A binder for this site on a transferase from Micrococcales has to satisfy two kinds of chemistry at once. Tryptophan and histidine rings offer surfaces to pack against, but they lie among charged side chains and backbone groups that need polar partners when water is displaced. The candidate is a minibinder of 70 residues. Every complex described here is a computed model, and every outcome is a prediction rather than a measurement.

Target sequence: MKKRYEELETEDGVTVRYRRHDNGGGLVAMAATVDPTTYVAETAWVDPGATIGGGAHIGAHVWVEPGAVVGPHAQLGTHVHVGRGAVIGSDARLATRVSVGAGAHVADDTRVPAEAVVPARTQVTPATSHTLAA

Starting binder: RTELRRLFDDLAAAVREIAPDWRLRRVVKSSSGIYVAFVELAGGVISFRFSGRPDNAEFRRQVREARAEQ

Predicted structure:
Amino acid sequence: MKKRYEELETEDGVTVRYRRHDNGGGLVAMAATVDPTTYVAETAWVDPGATIGGGAHIGAHVWVEPGAVVGPHAQLGTHVHVGRGAVIGSDARLATRVSVGAGAHVADDTRVPAEAVVPARTQVTPATSHTLAA
Amino acid sequence: RTELRRLFDDLAAAVREIAPDWRLRRVVKSSSGIYVAFVELAGGVISFRFSGRPDNAEFRRQVREARAEQ
Repeated sequence: MKKRYEELETEDGVTVRYRRHDNGGGLVAMAATVDPTTYVAETAWVDPGATIGGGAHIGAHVWVEPGAVVGPHAQLGTHVHVGRGAVIGSDARLATRVSVGAGAHVADDTRVPAEAVVPARTQVTPATSHTLAA
Repeated sequence: RTELRRLFDDLAAAVREIAPDWRLRRVVKSSSGIYVAFVELAGGVISFRFSGRPDNAEFRRQVREARAEQ
């Protein structure tokens, strides 16, 4: 089976190689690690150094920035933005248009409502997710 | 300074003018000539896809349409 990848140039002049993820067709950087059982929507982007565990669902138009970690069985809605090095816990559920700031941590089993913003380098838990600003 | 960096700067200025609470985060160009611009909203992200180098007028029109949908 031949390897297929797409080369993309960024505005900094750097070329990054992406492959199409078998489950869903999303763009996954060659330097990212995404479990084969995880669904990555065709319009989603997973950047270098990101790690996504098994059984997760990465929705349409999601952007997972470099070094982010998405735990097993996490569900990311459409247009979700996961900032650099952010950590999404196992079984977390992020609704549409959620932003998770750089280095932020969404604890396991946390449900983040639509359009919520998790500020950079903060932590959100099931007990605190209702206090997020949009 | 690359051509893509100059494009980024032009498009960022357009976003700042039309939607000051949004932020252009990234512009990529594929080897097939597809351009994609990533814009961070107050919450979430949207992308704009073009089958050739976007001109400023076309980009501005799409940003205004997307903002009106918010």

At the start, the binder's first strand pairs with the target backbone from Glu7 to Glu11, with its first helix alongside. Its sheet covers target Trp45 and Trp63, and the loop into its third strand reaches target Arg97. Each step alters the best design so far, called the reference, and is judged against it. Changes are always to the binder, and target residues are identified as such.

## Step 1: Leu4 and Arg26

Against the target, changing Leu4 to Lys and Arg26 to Tyr makes for a far worse predicted binder. In the reference, Leu4 in the first helix rests on target Glu9, Thr10 and Glu11. Arg26, in the first strand, forms a salt bridge with target Asp47, hydrogen bonds to target Tyr18 and lies against target Trp63. Tyrosine cannot supply that charge, but the variant has no reliable pose, and either change could be responsible.

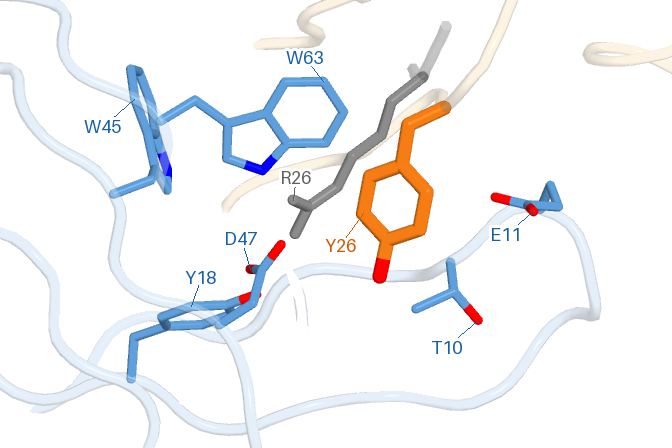
Arg26 to Tyr, with the old side chain gray, the new one orange, and target residues including Tyr18, Asp47 and Trp63 blue. The close-ups each come from a single predicted structure, whose polar contacts are dashed; a bond that most other predictions lack is treated as absent in the text.

## Step 2: Arg25 and Val28

Here changing Arg25 to Leu and Val28 to Ser sharply lowers predicted binding. Both sit in the first strand, where Arg25 pairs with target Glu65 and leans on target Trp63, while Val28 nestles among target Leu8, Thr10 and Trp45. The variant cannot be placed with confidence. Losing a charge pair and a nonpolar contact together is a plausible cause.

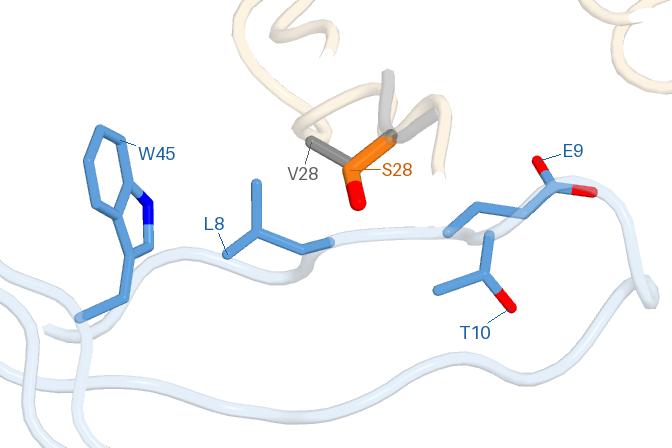
Val28 to Ser beside target Leu8, Glu9, Thr10 and Trp45.

## Step 3: Leu4 and Lys29

Take the variant with Leu4 to Tyr and Lys29 to Tyr: it is expected to bind the target much worse. Lys29 belongs to the strand pairing, its backbone bonded to that of target Glu9, which binder Leu4 also touches. Two bulky rings might crowd this stretch, though no trustworthy pose emerges to confirm it.

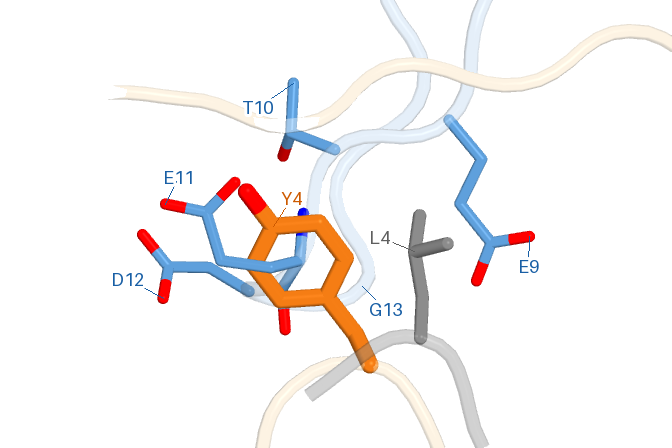
Leu4 to Tyr, with the variant laid onto the earlier design's pose, near target Glu9 through Gly13.

## Step 4: Lys29 and Gly43

Grafting Lys29 to Gln and Gly43 to Asp onto the reference greatly loosens its modelled grip. Gly43 lies in a loop that only grazes target Arg97, Ser99, Glu115 and Val117. Both changes make the binder more negative near target glutamates, which may be unfavorable, but the variant's placement is too uncertain to say.

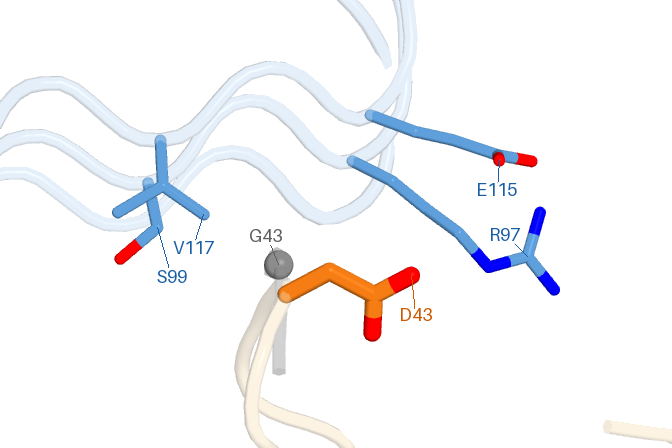
Gly43 to Asp near target Arg97, Ser99, Glu115 and Val117.

## Step 5: Arg26 and Lys29

According to the prediction, Arg26 to Phe with Lys29 to His makes the binder far worse at holding the target. No dependable pose results. As in step 1, a ring replaces the arginine that pairs with target Asp47, suggesting that an aromatic face is a poor substitute for that charge. The accompanying change at Lys29 keeps this tentative.

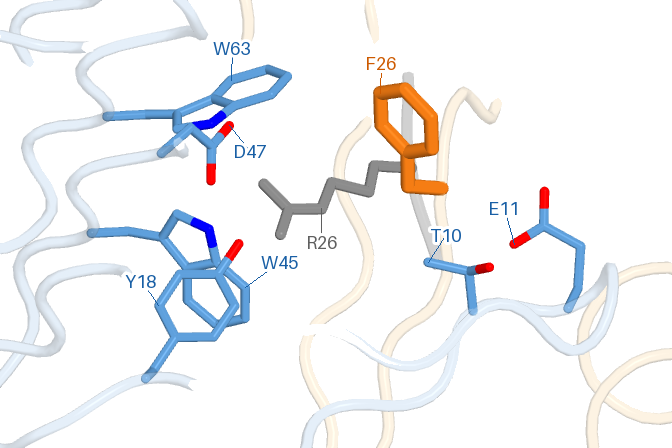
Arg26 to Phe among target Tyr18, Trp45, Asp47 and Trp63.

## Step 6: Leu4 and Leu41

Against the target, Leu4 to Lys with Leu41 to Ser makes for a much worse binder in the model. Leu41, in a loop, only brushes target Arg97. Lysine at position 4 might look suited to target Glu9 and Glu11, yet leucine can pack on the carbon portions of those residues, so acidic neighbors need not call for a positive charge. Without a credible pose, the cause stays open.

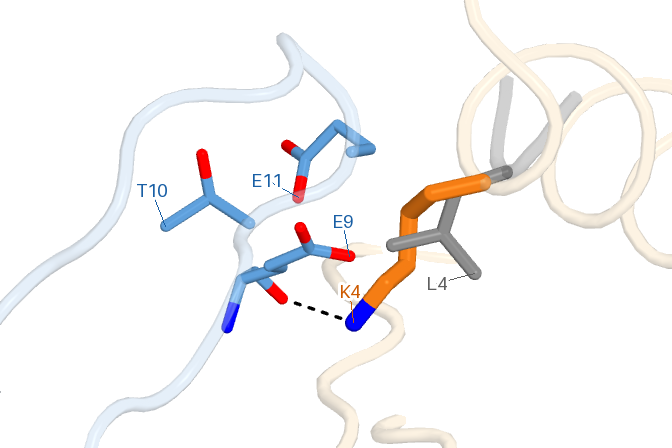
Leu4 to Lys beside target Glu9, Thr10 and Glu11.

## Step 7: Gly43

Here Gly43 to Ser alone steeply lowers computed binding. The glycine's light contacts do not explain so large a loss, and the variant has no well-defined pose to inspect. Glycine allows backbone shapes that other residues resist, so the loop may adjust poorly in this particular reference.

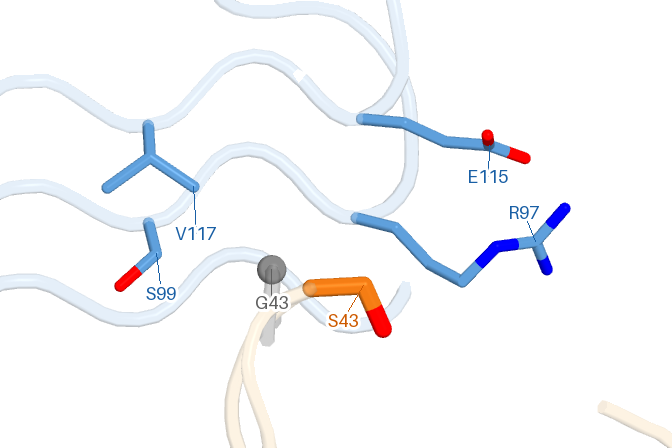
Gly43 to Ser near target Arg97, Ser99, Glu115 and Val117.

## Step 8: Val45

Consider the Val45 to Thr variant: it is predicted to bind the target worse. This third-strand position keeps its backbone hydrogen bonds to target His79 and its packing with target His81, but loses contact with target Trp63. Threonine has nearly the shape of valine, with a hydroxyl replacing a methyl, so the spot probably prefers nonpolar surface. Binder Arg49 also comes close to the like-charged target Arg20.

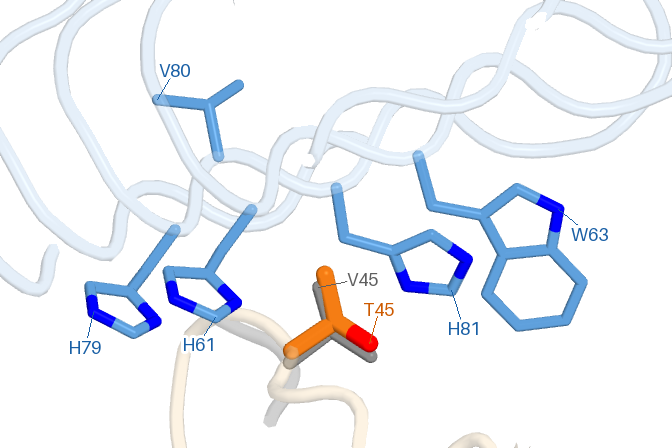
Val45 to Thr among target His61, Trp63, His79 and His81.

## Step 9: Leu41 and Ala42

Grafting Leu41 to Phe and Ala42 to Glu onto the reference severely loosens its predicted grip. Phe41 now packs against target Arg97, while Glu42 merely skims target Ser99, Val117 and Ala134. Nearby, binder Gly44 loses its hydrogen bonds to target Arg97 and Ser99, and binder Glu40 leaves target His81. The new packing seems to come at the cost of unseating the loop.

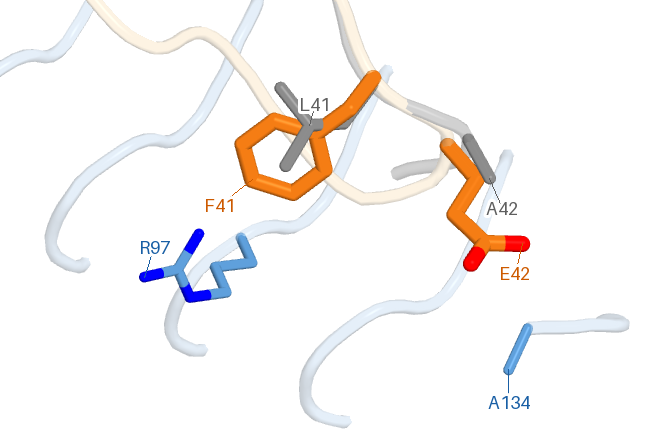
Leu41 to Phe and Ala42 to Glu with target Arg97 and Ala134.

## Step 10: Phe8 and Gly44

According to the prediction, Phe8 to Arg with Gly44 to Tyr makes the binder much worse at holding the target. In the reference, Phe8 in the first helix covers target Glu11, and the Gly44 backbone bonds to target Arg97 and Ser99. So close an approach may leave no room for tyrosine, but the variant docks unreliably and neither change is tested alone.

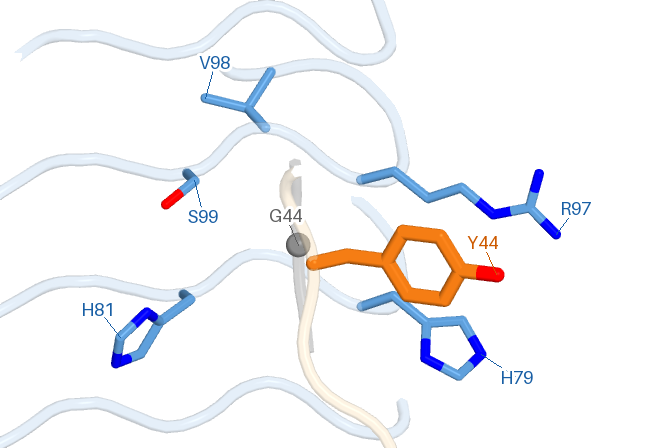
Gly44 to Tyr near target His79, His81, Arg97 and Ser99.

## Step 11: Arg5

Against the target, Arg5 to His makes for a far worse predicted binder. This helix position still meets target Glu11, but the shorter, mostly neutral histidine forms no salt bridge with target Asp12. Farther away, binder Gly44 loses a hydrogen bond to target Ser99 and binder Val45 loses one to target His79, while binder Arg49 gains contact with target Thr43. The loss may therefore reflect a wider shift as well as the missing bridge.

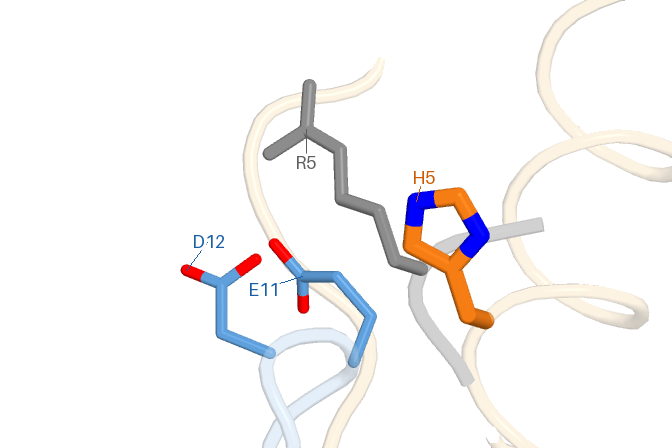
Arg5 to His beside target Glu11 and Asp12.

## Step 12: Ser47

Here Ser47 to Leu raises predicted binding. The serine, in the third strand, has no lasting contact with the target, whereas leucine reaches target His61. Covering that ring with a nonpolar side chain appears to outweigh the loss of the hydrogen bond between binder Arg26 and target Tyr18. Leu47 is carried forward, and this variant replaces the starting design as the reference.

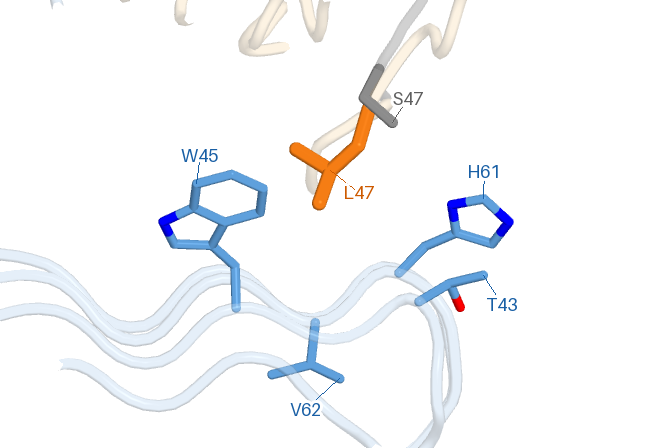
Ser47 to Leu near target Thr43, Trp45, His61 and Val62.

## Step 13: Lys29

As for the Lys29 to Gln variant, it binds the target worse in the model. The backbone bond to target Glu9 survives, and binder Ser30 even gains contact with target Leu8, so the contacts do not account for the decline. Lysine may offer a longer-range attraction to this acidic strand, and it stays in the reference.

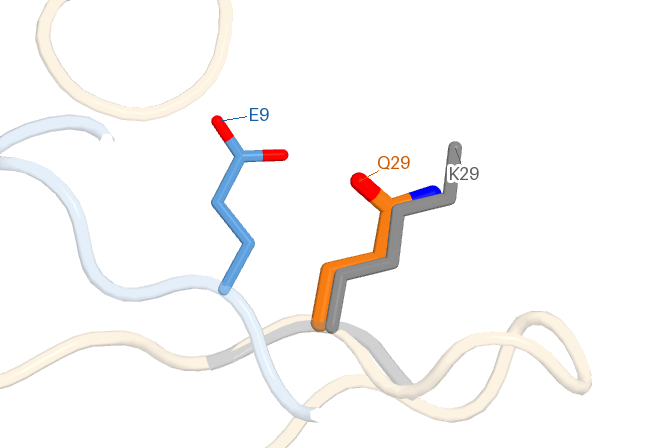
Lys29 to Gln beside target Glu9.

## Step 14: Arg5 and Gly43

Grafting Arg5 to Gln and Gly43 to Ser onto the reference improves its computed grip. In this reference Arg5 only grazes target Glu11, with no salt bridge left to lose, and glutamine does likewise. Ser43 bonds through its backbone to target Arg97, and its side chain packs against target Glu115 and hydrogen bonds to that residue's backbone. Binder Leu47 adds a backbone bond to target His61.

The contacts point to Ser43, yet the same change fares very badly in step 7. Its value evidently depends on Leu47, Gln5 or both, so neither new change earns sole credit. Both join the reference.

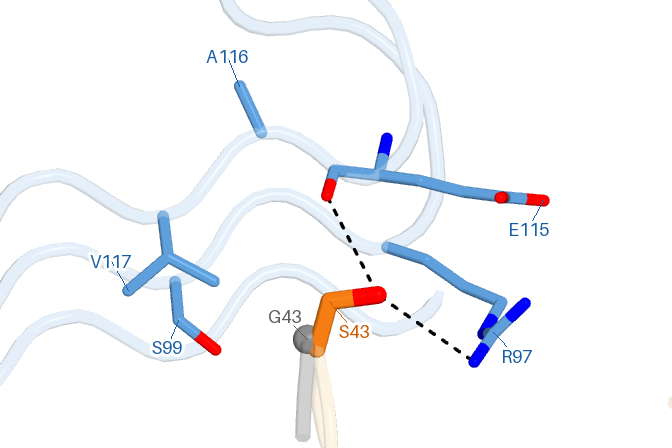
Gly43 to Ser among target Arg97, Ser99, Glu115, Ala116 and Val117.

## Step 15: Arg25

According to the prediction, Arg25 to Pro makes the binder far worse at holding the target. The salt bridge with target Glu65 and the packing against target Trp63 both vanish, leaving a faint touch on target Glu11. Proline may also distort the strand, but together with step 2 this suggests a need for arginine's reach and charge.

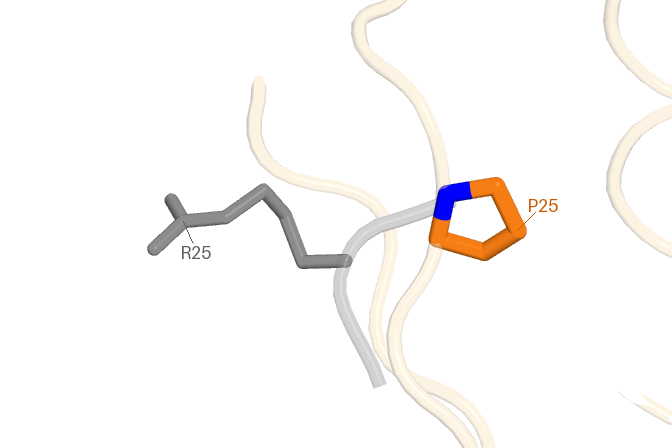
Arg25 to Pro, with the old binder laid onto the new pose.

## Step 16: Val27

Against the target, Val27 to Lys makes for a much worse modelled binder. Val27 holds target Glu11 through backbone hydrogen bonds, which lysine could in principle keep, yet no convincing pose is found. Valine favors strand geometry, so its side chain may help by keeping that backbone in position.

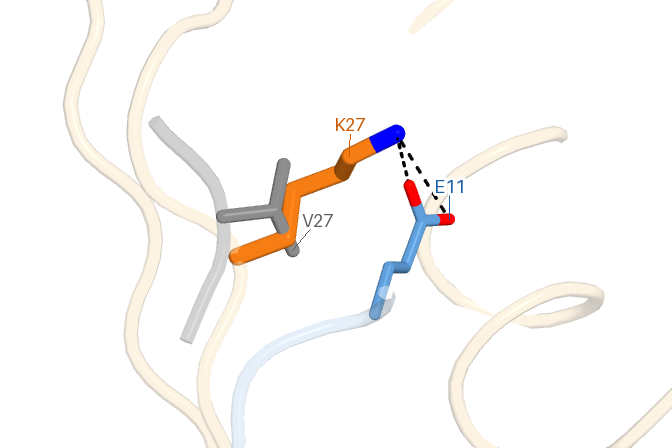
Val27 to Lys beside target Glu11.

## Step 17: Gln5 and Val45

Here Gln5 to His with Val45 to Tyr greatly lowers expected binding. Position 5 still only brushes target Glu11. Tyr45 keeps the backbone bonds and the contacts with target Trp63 and His81, but stops packing against target His79. Binder Glu40 slips off target His81 and binder Leu47 loses its bond to target His61, although binder Arg26 regains target Tyr18. The larger ring may displace its neighbors, but His5 cannot be cleared, given step 11.

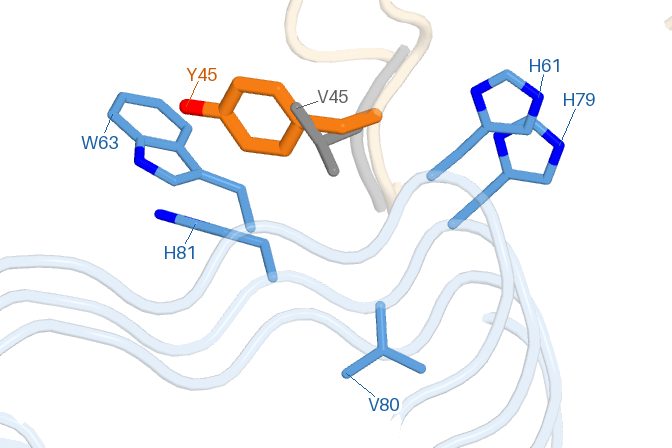
Val45 to Tyr among target His61, Trp63, His79 and His81.

## Step 18: Val39 and Val45

Take the variant with Val39 to Ile and Val45 to Thr: it is predicted to bind the target worse. Position 39, in the second strand, makes no persistent target contact with either side chain. Thr45 keeps its contacts with target His79 and His81 but loses target Trp63, echoing step 8 and making threonine the likelier cause.

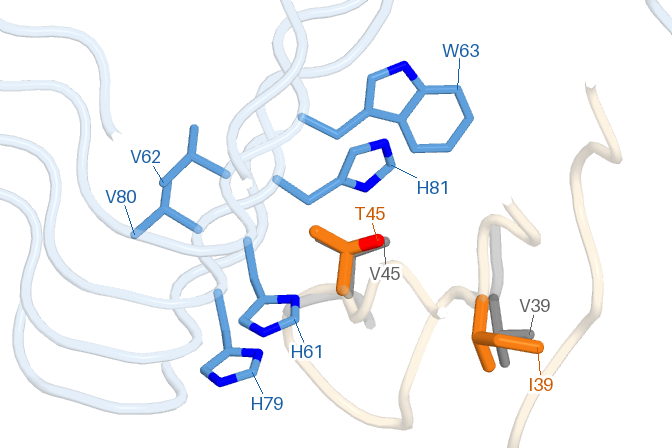
Val39 to Ile and Val45 to Thr, with target His61, Trp63, His79 and His81.

## The resulting design

The best design is the reference from step 14, carrying Arg5 to Gln, Gly43 to Ser and Ser47 to Leu. It is predicted to bind far better than the start, and its interface is modelled with confidence.

Final binder: RTELQRLFDDLAAAVREIAPDWRLRRVVKSSSGIYVAFVELASGVILFRFSGRPDNAEFRRQVREARAEQ

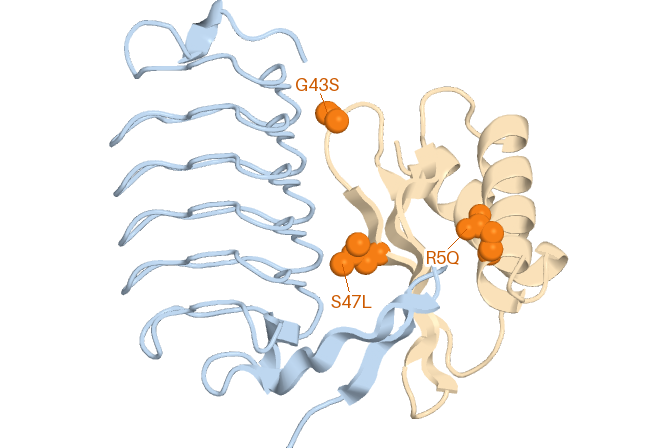
The whole final complex, with the target pale blue, the binder pale orange and the side chains that differ from the start as orange spheres.

## What this target wants

The predictions favor a binder held by backbone hydrogen bonds on both sides of the site. On one side, binder Val27, Lys29 and Ser31 pair with target Glu11, Glu9 and Glu7, with binder Leu4 and Phe8 packed alongside. On the other, binder Ser43, Gly44, Val45 and Leu47 engage the target loops bearing Arg97, His79 and His61. Side chains matter even where the backbone makes the contact: valine is preferred to lysine at binder position 27, and lysine to glutamine at 29.

Between these anchors, the models favor nonpolar cover for the target's rings. Binder Val28, Val36 and Phe38 lie over target Trp45, a compact valine at binder position 45 meets target Trp63, and a leucine at 47 reaches target His61. Binder Arg25 and Arg26 supply long, positive side chains that pack against target Trp63 while pairing with target Glu65 and Asp47, though Arg26 is only ever changed alongside another residue. Serine at binder position 43 is favored only in the design that also carries Gln5 and Leu47.

The predictions argue against removing those arginines, making binder position 45 polar and, less certainly, replacing binder Leu4 or adding bulk at positions 41, 42, 44 and 45. They favor new contacts that leave the existing backbone pairing in place.